# Antibody Fv contacts with an MqsR family toxin

The target is an MqsR family toxin from a type II toxin-antitoxin system. All structures and binding outcomes here are computational predictions, and none comes from an assay.

Target sequence: MLNLEIPNDALVMLQKLMDENKFEFAPRSKSHVISSLAKVIIENLTINDFKEFGFDHNGSRDLVFIFISDDDVQYYIKFKFLNNGEIVKFISFHEVEYK

Starting Fv: VH: QVQLQESGPGLVAPSQSLSITCTVSGFSLTINSVNWVRQPPGKGLEWLGMIDADGDTDYNSALKSRLSISKDNSKSQVFLKMNSLHTDDTARYYCARIENMLSDYWGQGTTVTVSS VL: DIVLTQSPASLSASVGETVTITCRASGNIDNLLAWYQQKQGKSPQLLVYYASSLADGVPSRFSGSGSGTQYSLKINSLQPDDFGSYYCQHVFSPYTFGGGTKLEIK

Predicted complex (target, then binder):
Amino acid sequence: MLNLEIPNDALVMLQKLMDENKFEFAPRSKSHVISSLAKVIIENLTINDFKEFGFDHNGSRDLVFIFISDDDVQYYIKFKFLNNGEIVKFISFHEVEYK
Amino acid sequence: QVQLQESGPGLVAPSQSLSITCTVSGFSLTINSVNWVRQPPGKGLEWLGMIDADGDTDYNSALKSRLSISKDNSKSQVFLKMNSLHTDDTARYYCARIENMLSDYWGQGTTVTVSS
Amino acid sequence: DIVLTQSPASLSASVGETVTITCRASGNIDNLLAWYQQKQGKSPQLLVYYASSLADGVPSRFSGSGSGTQYSLKINSLQPDDFGSYYCQHVFSPYTFGGGTKLEIK
């Protein structure tokens, strides 16, 4: 039984829902990837890529997970679950930019 | 090498606003979050708030109505603003890098005294 | 909100002794706890993360333990450089710190 408050269980559910096409991007998301690339990036995540918990501050205060992919190109990925884990909502999904 | 340095006004009158700048080097504000923490003289540490790589913020609920955290990624600067100062806001103010939920590097802190 | 209660508030010990500092949470924090050391006049420094993992460069005489609501920091073979204050922190919102423990060397 997955506990979506535990980062490893959240990652497992994220990967499952991405494979099932049960995801959406928030209307004001900071996301710059197409869905097919997003699926590849998420498929390759490991728990070592987990960085932080956060809260969605658009009023909901839902638990948010932050991962940074460990590839040649790093991606900043911020997401939460909707409907008790039935859908993933991406708040951010973009390349890490260096100034 | 990771460094953070706070710069603040030193002395501020009650009811005025406090502005402190945290200048960072050795890491990117587009990757790491930054914590703000204060320590009144002779007392413990108090978390004030944080700002993440995207600019999203979270605050200590007791202080939230008076706090604002922002940043300028291109200048490598994080800003803390606190309105409506009281004398018990006198403290040493720190910024710290968050890595893996942890405050792993801290600035030296800057002392702010709120006094008439 | 989670409250962290540290004990003792202050403690005196001799060089070479073993001391234990405790941190009790008002609710389960699932090992999301860090320990910091603050030497007199200096900034805090991370010692332990996830309740029991040592930060880089921290001597192995420091160890963290605990689970659920009960956590401890143990310092074996106390050195003169270990005096100062120690703080636990719940590393999840609202990122609460414990009240601190001042360690004085006899």
């Amino acid at each position: 039984m997955l506990n979506l408050e535990i980062p490893n269980d959240a990652l497992v559910m994220l990967q499952k829902l991405m494979d099932e096409n049960k995801f959406e991007f928030a209307p004001r998301s900071k996301s710059h990837v197409i869905s097919s690339l997003a699926k590849v990036i998420i498929e390759n995540l490991t728990i070592n890529d987990f960085k932080e918990f956060g809260f969605d501050h658009n009023g909901s205060r839902d638990l948010v997970f932050i991962f940074i992919s460990d590839d040649d190109v790093q991606y900043y990925i911020k997401f939460k679950f909707l409907n008790n884990g039935e859908i993933v909502k991406f708040i951010s999904f973009h390349e890490v930019e260096y100034k | 090498q990771v460094q953070l340095q706070e710069s603040g006004p030193g002395l501020v009158a009650p009811s005025q606003s406090l502005s402190i700048t945290c200048t960072v080097s050795g890491f990117s504000l587009t990757i790491n979050s930054v914590n703000w923490v204060r320590q009144p003289p002779g007392k413990g540490l108090e978390w004030l708030g944080m700002i993440d790589a995207d600019g999203d913020t979270d605050y200590n609920s007791a202080l939230k109505s008076r706090l604002s955290i922002s940043k300028d990624n291109s200048k490598s600067q994080v800003f803390l603003k606190m309105n409506s100062l009281h004398t018990d806001d006198t403290a040493r103010y720190y910024c710290a890098r968050i890595e893996n939920m942890l405050s792993d590097y801290w600035g030296q802190g800057t002392t702010v005294t709120v006094s008439s | 909100d989670i409250v962290l209660t540290q004990s003792p508030a202050s403690l005196s010990a001799s060089v070479g002794e073993t001391v234990t500092i405790t941190c009790r949470a008002s609710g389960n924090i699932d090992n999301l706890l860090a320990w910091y050391q603050q030497k007199q006049g200096k900034s805090p420094q991370l010692l332990v993360y996830y309740a029991s993992s040592l930060a880089d460069g921290v001597p192995s005489r420091f160890s963290g333990s605990g689970s659920g609501t009960q956590y401890s920091l143990k310092i074996n073979s106390l050195q003169p450089d270990d005096f100062g204050s120690y703080y636990c922190q719940h590393v999840f919102s609202p990122y609460t710190f414990g009240g601190g423990t001042k360690l004085e060397i006899k």

Numbering is sequential along each chain. H: and L: mark the binder's heavy and light chains, and unprefixed residues belong to the target.

In the starting design, H:D52, H:D54 and H:D56 of CDR-H2 form salt bridges with K78. H:M101 of CDR-H3 lies against F50, E52 and F53, while CDR-H1 meets V96, E97 and Y98. From the light chain, L:F92 rests on F53, F55 and L63. Each trial modifies the best design so far, called the parent sequence, and is compared with it.

## CDR-H3 and the acidic CDR-H2 loop

In the first trial, H:N100K outperforms the starting design in silico. The asparagine only grazes F50 and K51, whereas the lysine forms a backbone-to-backbone hydrogen bond with K51. Since that bond uses no side-chain atoms, lysine may help by changing how the loop sits. This variant becomes the parent sequence.

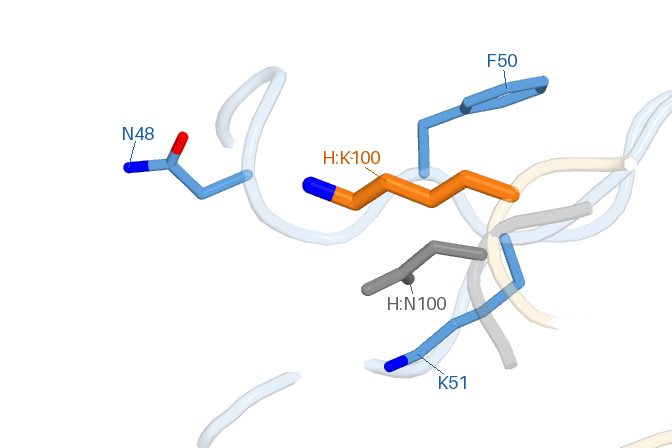
H:N100K near N48, F50 and K51, with the old side chain gray, the new one orange and target residues blue. Dashes in these pictures mark polar contacts in a single prediction; the text counts only contacts that most of the models share.

H:D54Y, H:D56R and L:D30G together underperform by a wide margin in silico, and no reliable pose emerges. Both heavy-chain aspartates pair with K78 in the parent, and H:D54 also hydrogen-bonds to S92 and H94. Removing these acids and bringing arginine near the lysine is a plausible cause.

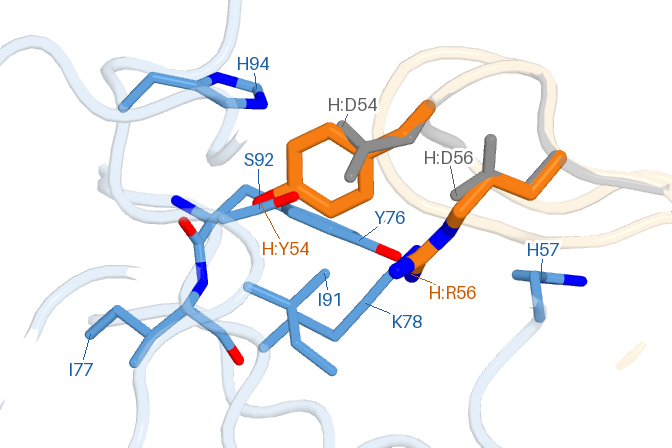
H:D54Y and H:D56R laid onto the parent's pose, near H57, Y76, K78, S92 and H94.

Combining H:D56R with H:M101Q and L:S93Y also underperforms heavily, leaving the placement uncertain. Besides the K78 pairing, the replacements affect the methionine against E52 and F53 and the serine against F55. Their effects cannot be separated.

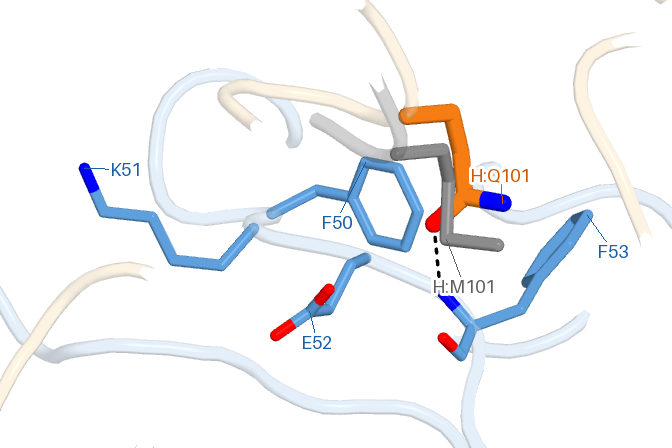
H:M101Q beside F50, K51, E52 and F53.

H:T30Y, H:S33H and H:D56Y underperform in silico. The larger rings still touch E97, E52 and H57, respectively, but the hydrogen bonds to E97 and E52 and this salt bridge to K78 disappear. The pose shifts, and CDR-H3 loses its backbone bonds to K51. New contacts with K51 and F55 apparently do not compensate.

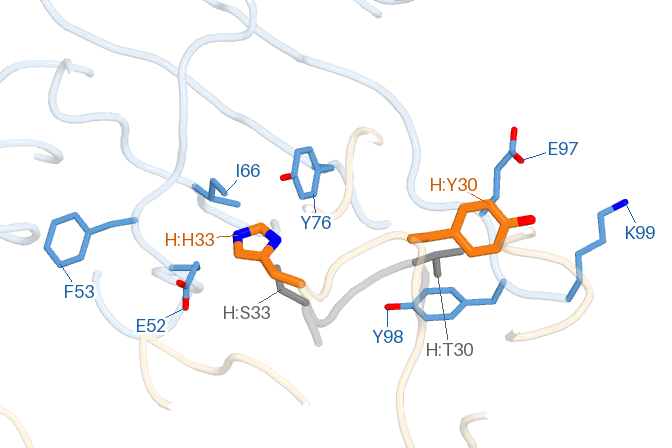
H:T30Y and H:S33H near E52, Y76, E97 and Y98.

With H:D54V, H:D56W and H:K100T, the design underperforms severely and cannot be placed with confidence. Hydrophobic side chains replace acids that pair with K78, which may leave its charge poorly compensated. The lysine from the first trial is also gone.

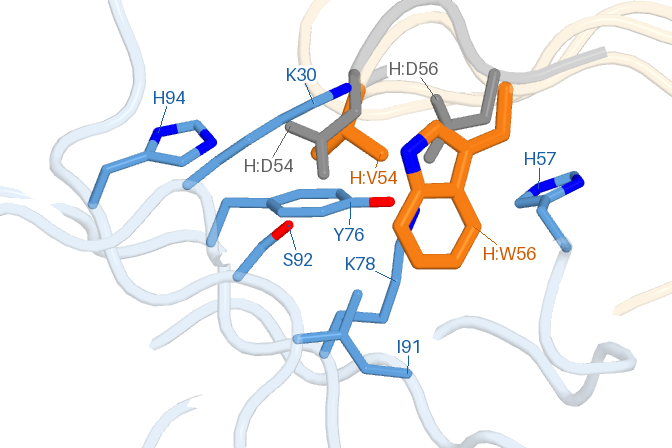
H:D54V and H:D56W laid onto the parent's pose, near H57, Y76, K78 and H94.

H:D52E alone underperforms in silico. The longer acid keeps the K78 salt bridge, but hydrogen bonds from H:D54 to H94 and from H:M101 to the K51 backbone are lost. In this parent, the extra length seems to disturb other contacts.

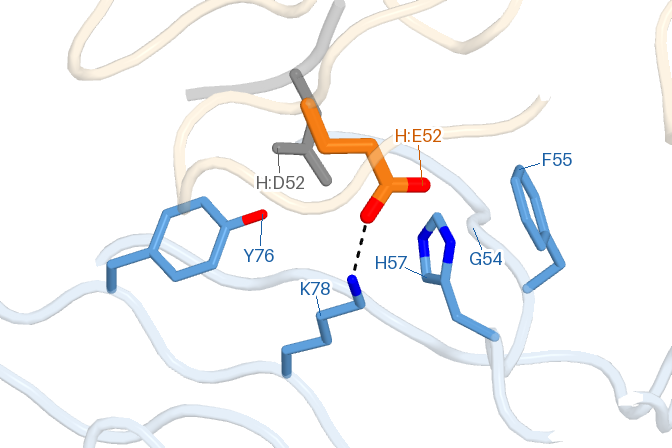
H:D52E near F55, H57, Y76 and K78.

The next trial, H:A53P, H:D56L and L:D30R, underperforms greatly and yields no dependable complex. Proline could constrain the loop where alanine meets Y76, and leucine cannot pair with K78. Any attraction between the new arginine and E5 is evidently insufficient.

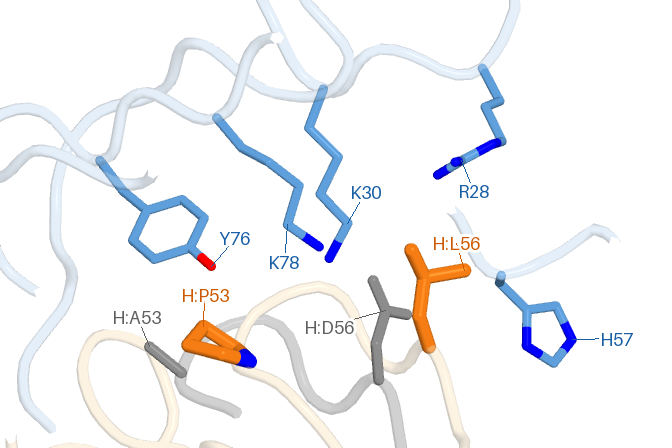
H:A53P and H:D56L near H57, Y76 and K78.

## The loops facing F50 to H57

H:T57H, H:K100V and L:Y50G underperform in silico. H:T57's backbone hydrogen bond to H57 disappears, while H:V100 keeps the backbone bond to K51, showing that lysine is not required for it. L:50 has no persistent target contact before or after.

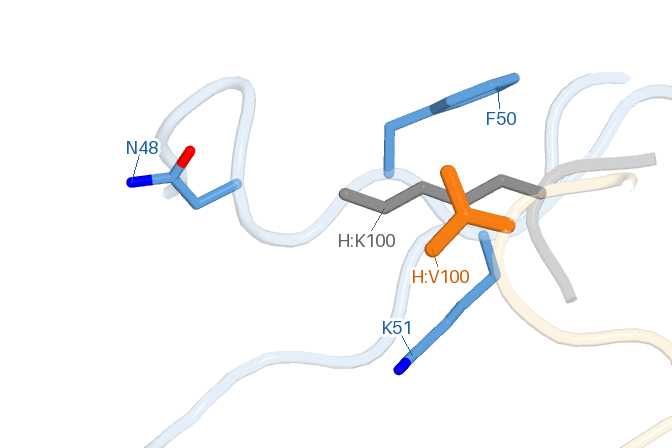
H:K100V beside N48, F50 and K51.

A trial of H:I98V, L:F92D and L:S93D underperforms sharply, with no trustworthy pose. In the parent, H:I98 touches E52, L:F92 covers F53, G54, F55 and L63, and L:S93 touches F55. Charged aspartates probably suit this hydrophobic patch poorly.

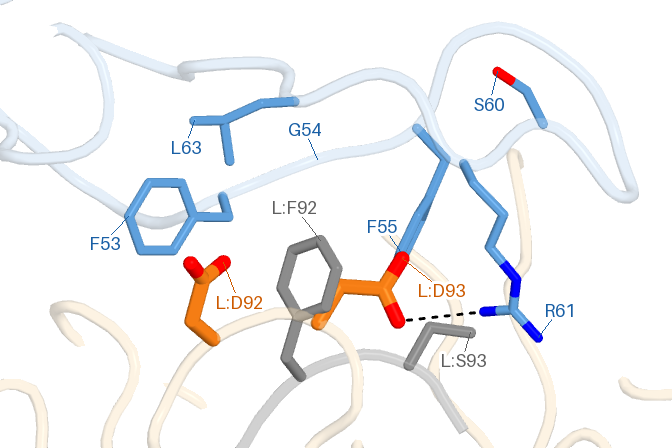
L:F92D and L:S93D near F53, G54, F55 and L63.

H:N32D, H:D52E and H:M101N together outperform the parent by a wide margin in silico. H:32, previously without a lasting contact, gains a salt bridge to K51. H:E52 keeps K78 and adds a hydrogen bond to H57, despite lying near the target's acidic E52. H:N101 stays against E52 and F53, trading methionine's backbone bond with K51 for a hydrogen bond to the F53 backbone. H:D56 also gains a salt bridge to R28.

No single replacement can take the credit. H:D52E underperformed alone, so its effect may depend on its partners, or they may outweigh it. All three enter the parent sequence.

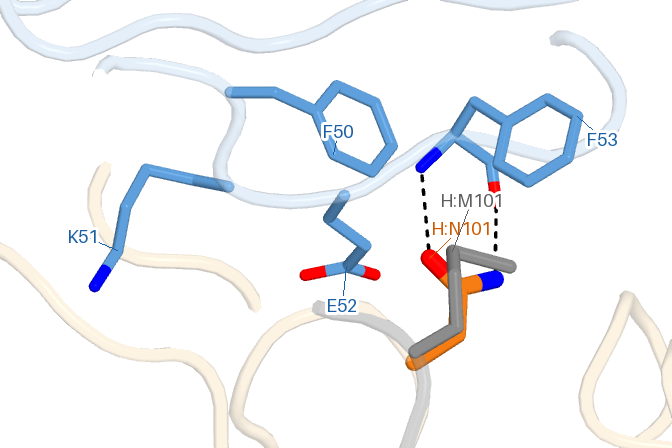
H:M101N beside F50, K51, E52 and F53.

## The K78 site and the light-chain loops

H:I31V, H:D54W and L:F92I underperform this new parent in silico. Tryptophan contacts Y76, H94 and E97 but gives up the K78 salt bridge and S92 hydrogen bond. L:I92 no longer reaches L63, and H:31 moves from V96 to I68. The new packing seems not to repay these losses.

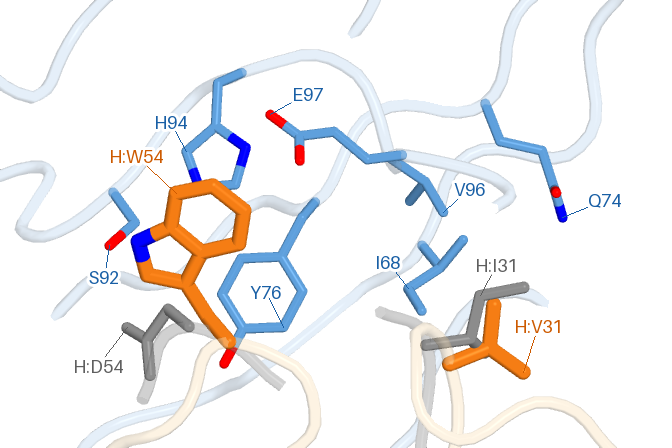
H:D54W and H:I31V near I68, Y76, S92, H94, V96 and E97.

The combination H:D54E, H:D58E and L:Y95R also underperforms. H:E54 retains its links to K78 and S92, and L:R95 turns a marginal contact with E52 into a salt bridge. However, H:58 leaves H57, H:D56 loses R28, and H:N101 no longer lies against E52. Conserving the acidic charges is not enough here.

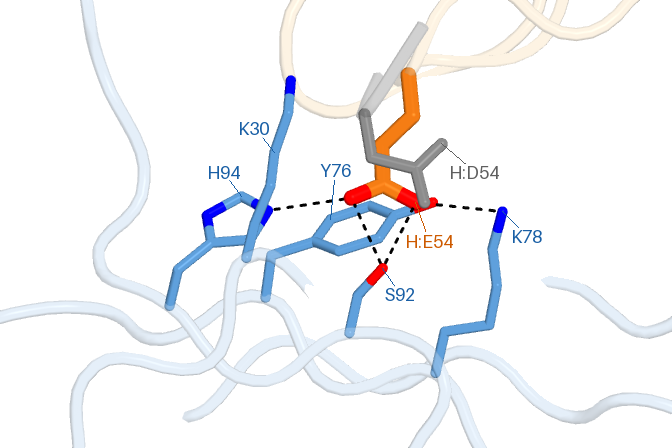
H:D54E near K30, Y76, K78, S92 and H94.

H:E52D, H:K100Q and H:N101M, two of them reversions, underperform substantially in silico. The shorter acid holds K78 but loses H57. Glutamine keeps the K51 backbone bond but leaves F50, and methionine lacks asparagine's hydrogen bond to F53. Added packing around F55 apparently cannot replace those polar contacts.

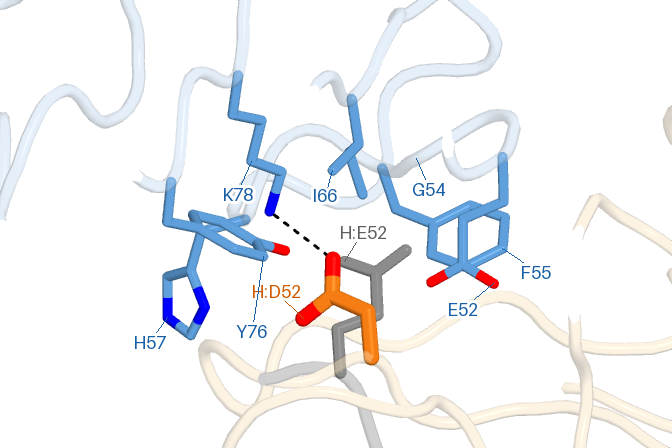
H:E52D near E52, F55, H57 and K78.

On its own, L:D30Y underperforms by a large margin. It removes a like-charge approach to E5, but tyrosine finds no stable partner. L:L32 loses F53, while H:D58 gains a salt bridge to R61. These changes do not readily explain the size of the drop.

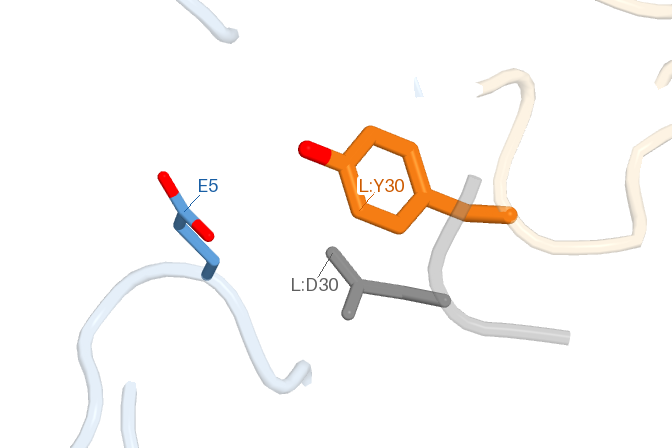
L:D30Y near E5.

## Polar contacts across the heavy chain

H:T30N, H:M50Q and H:E99D perform on a par with the parent in silico. H:N30 preserves the hydrogen bond to the E97 backbone, and H:D99 preserves the salt bridge to K51. H:Q50 hydrogen-bonds to E52, which methionine only brushes, without a net gain. The parent sequence is retained.

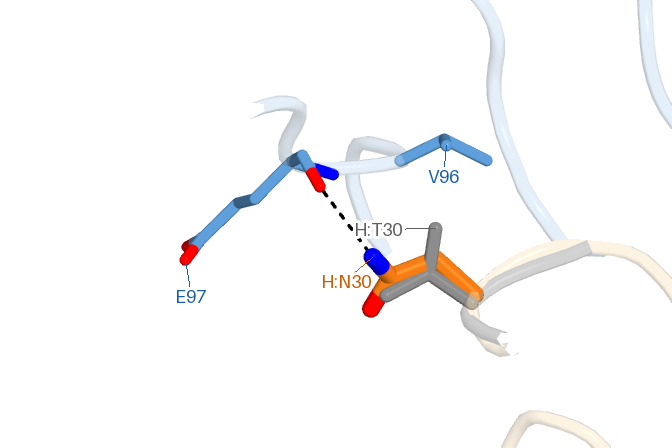
H:T30N beside V96 and E97.

H:E52D, H:D56S and H:K100M strongly underperform. H:D52 keeps its bonds to H57 and K78, but serine forfeits the salt bridges to R28 and K78. H:M100 bonds through its backbone to E52 instead of K51, and H:E99 loses K51. Reduced charge pairing at both sites may account for the result.

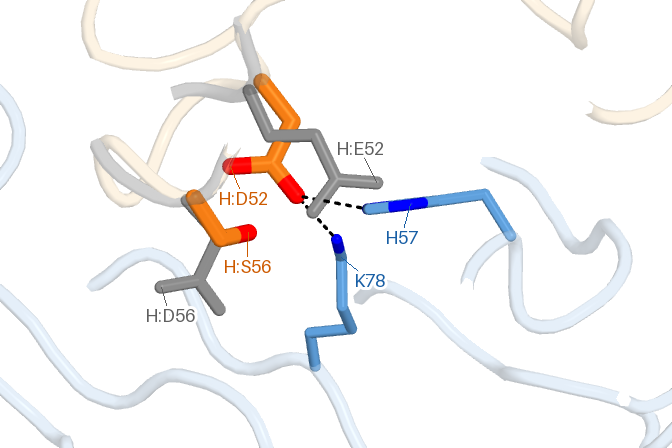
H:E52D and H:D56S near H57 and K78, with the old binder laid onto the new pose.

H:D58G, H:I98V and H:S103F outperform the parent in silico and are carried forward. Glycine gives up most of H:58's contact with H57, H:98 remains marginal at E52, and H:103 stays off the target. Elsewhere, H:M50 settles against H57 and L:S93 gains a backbone bond with F55, although H:D56 loses R28 and approaches the target's acidic D56. The benefit may therefore be indirect.

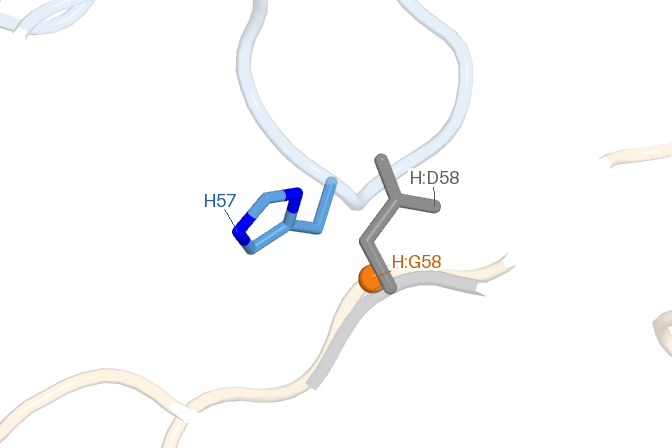
H:D58G beside H57.

## What the target wants

The best design carries H:N32D, H:D52E, H:D58G, H:I98V, H:N100K, H:M101N and H:S103F, with the light chain unchanged. It far outperforms the starting design in silico, and its interface is predicted with confidence.

Final Fv: VH: QVQLQESGPGLVAPSQSLSITCTVSGFSLTIDSVNWVRQPPGKGLEWLGMIEADGDTGYNSALKSRLSISKDNSKSQVFLKMNSLHTDDTARYYCARVEKNLFDYWGQGTTVTVSS VL: DIVLTQSPASLSASVGETVTITCRASGNIDNLLAWYQQKQGKSPQLLVYYASSLADGVPSRFSGSGSGTQYSLKINSLQPDDFGSYYCQHVFSPYTFGGGTKLEIK

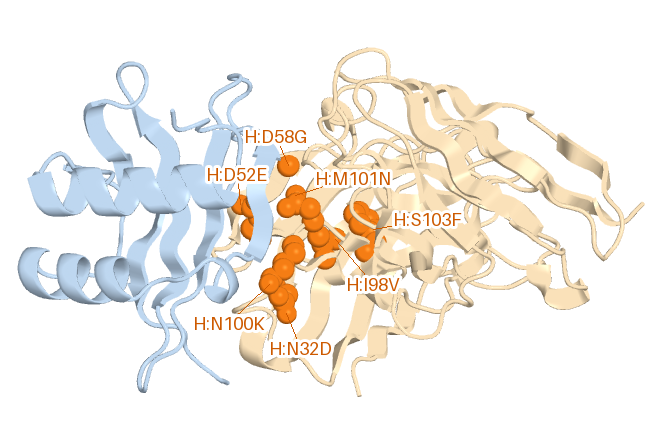
The final complex, with the target pale blue, the binder pale orange and side chains that differ from the start as orange spheres.

The predictions favor an acidic cluster around K78: aspartates at H:54 and H:56, with glutamate at H:52 when H:D32 and H:N101 accompany it. They also favor acids at H:32 and H:99 facing K51, lysine at H:100 with its backbone bonded to K51, and asparagine at H:101 bonded to the F53 backbone. The patch formed by F53, F55 and L63 appears to suit an aromatic L:F92, while small polar residues at H:30 and H:33 supply hydrogen bonds to E97 and E52.

The predictions disfavor charge on that hydrophobic patch, tyrosine at L:30, and loss of the acids at H:54 or H:56. Every trial altering either acid underperforms, although each includes other replacements, so these preferences are inferred from combinations.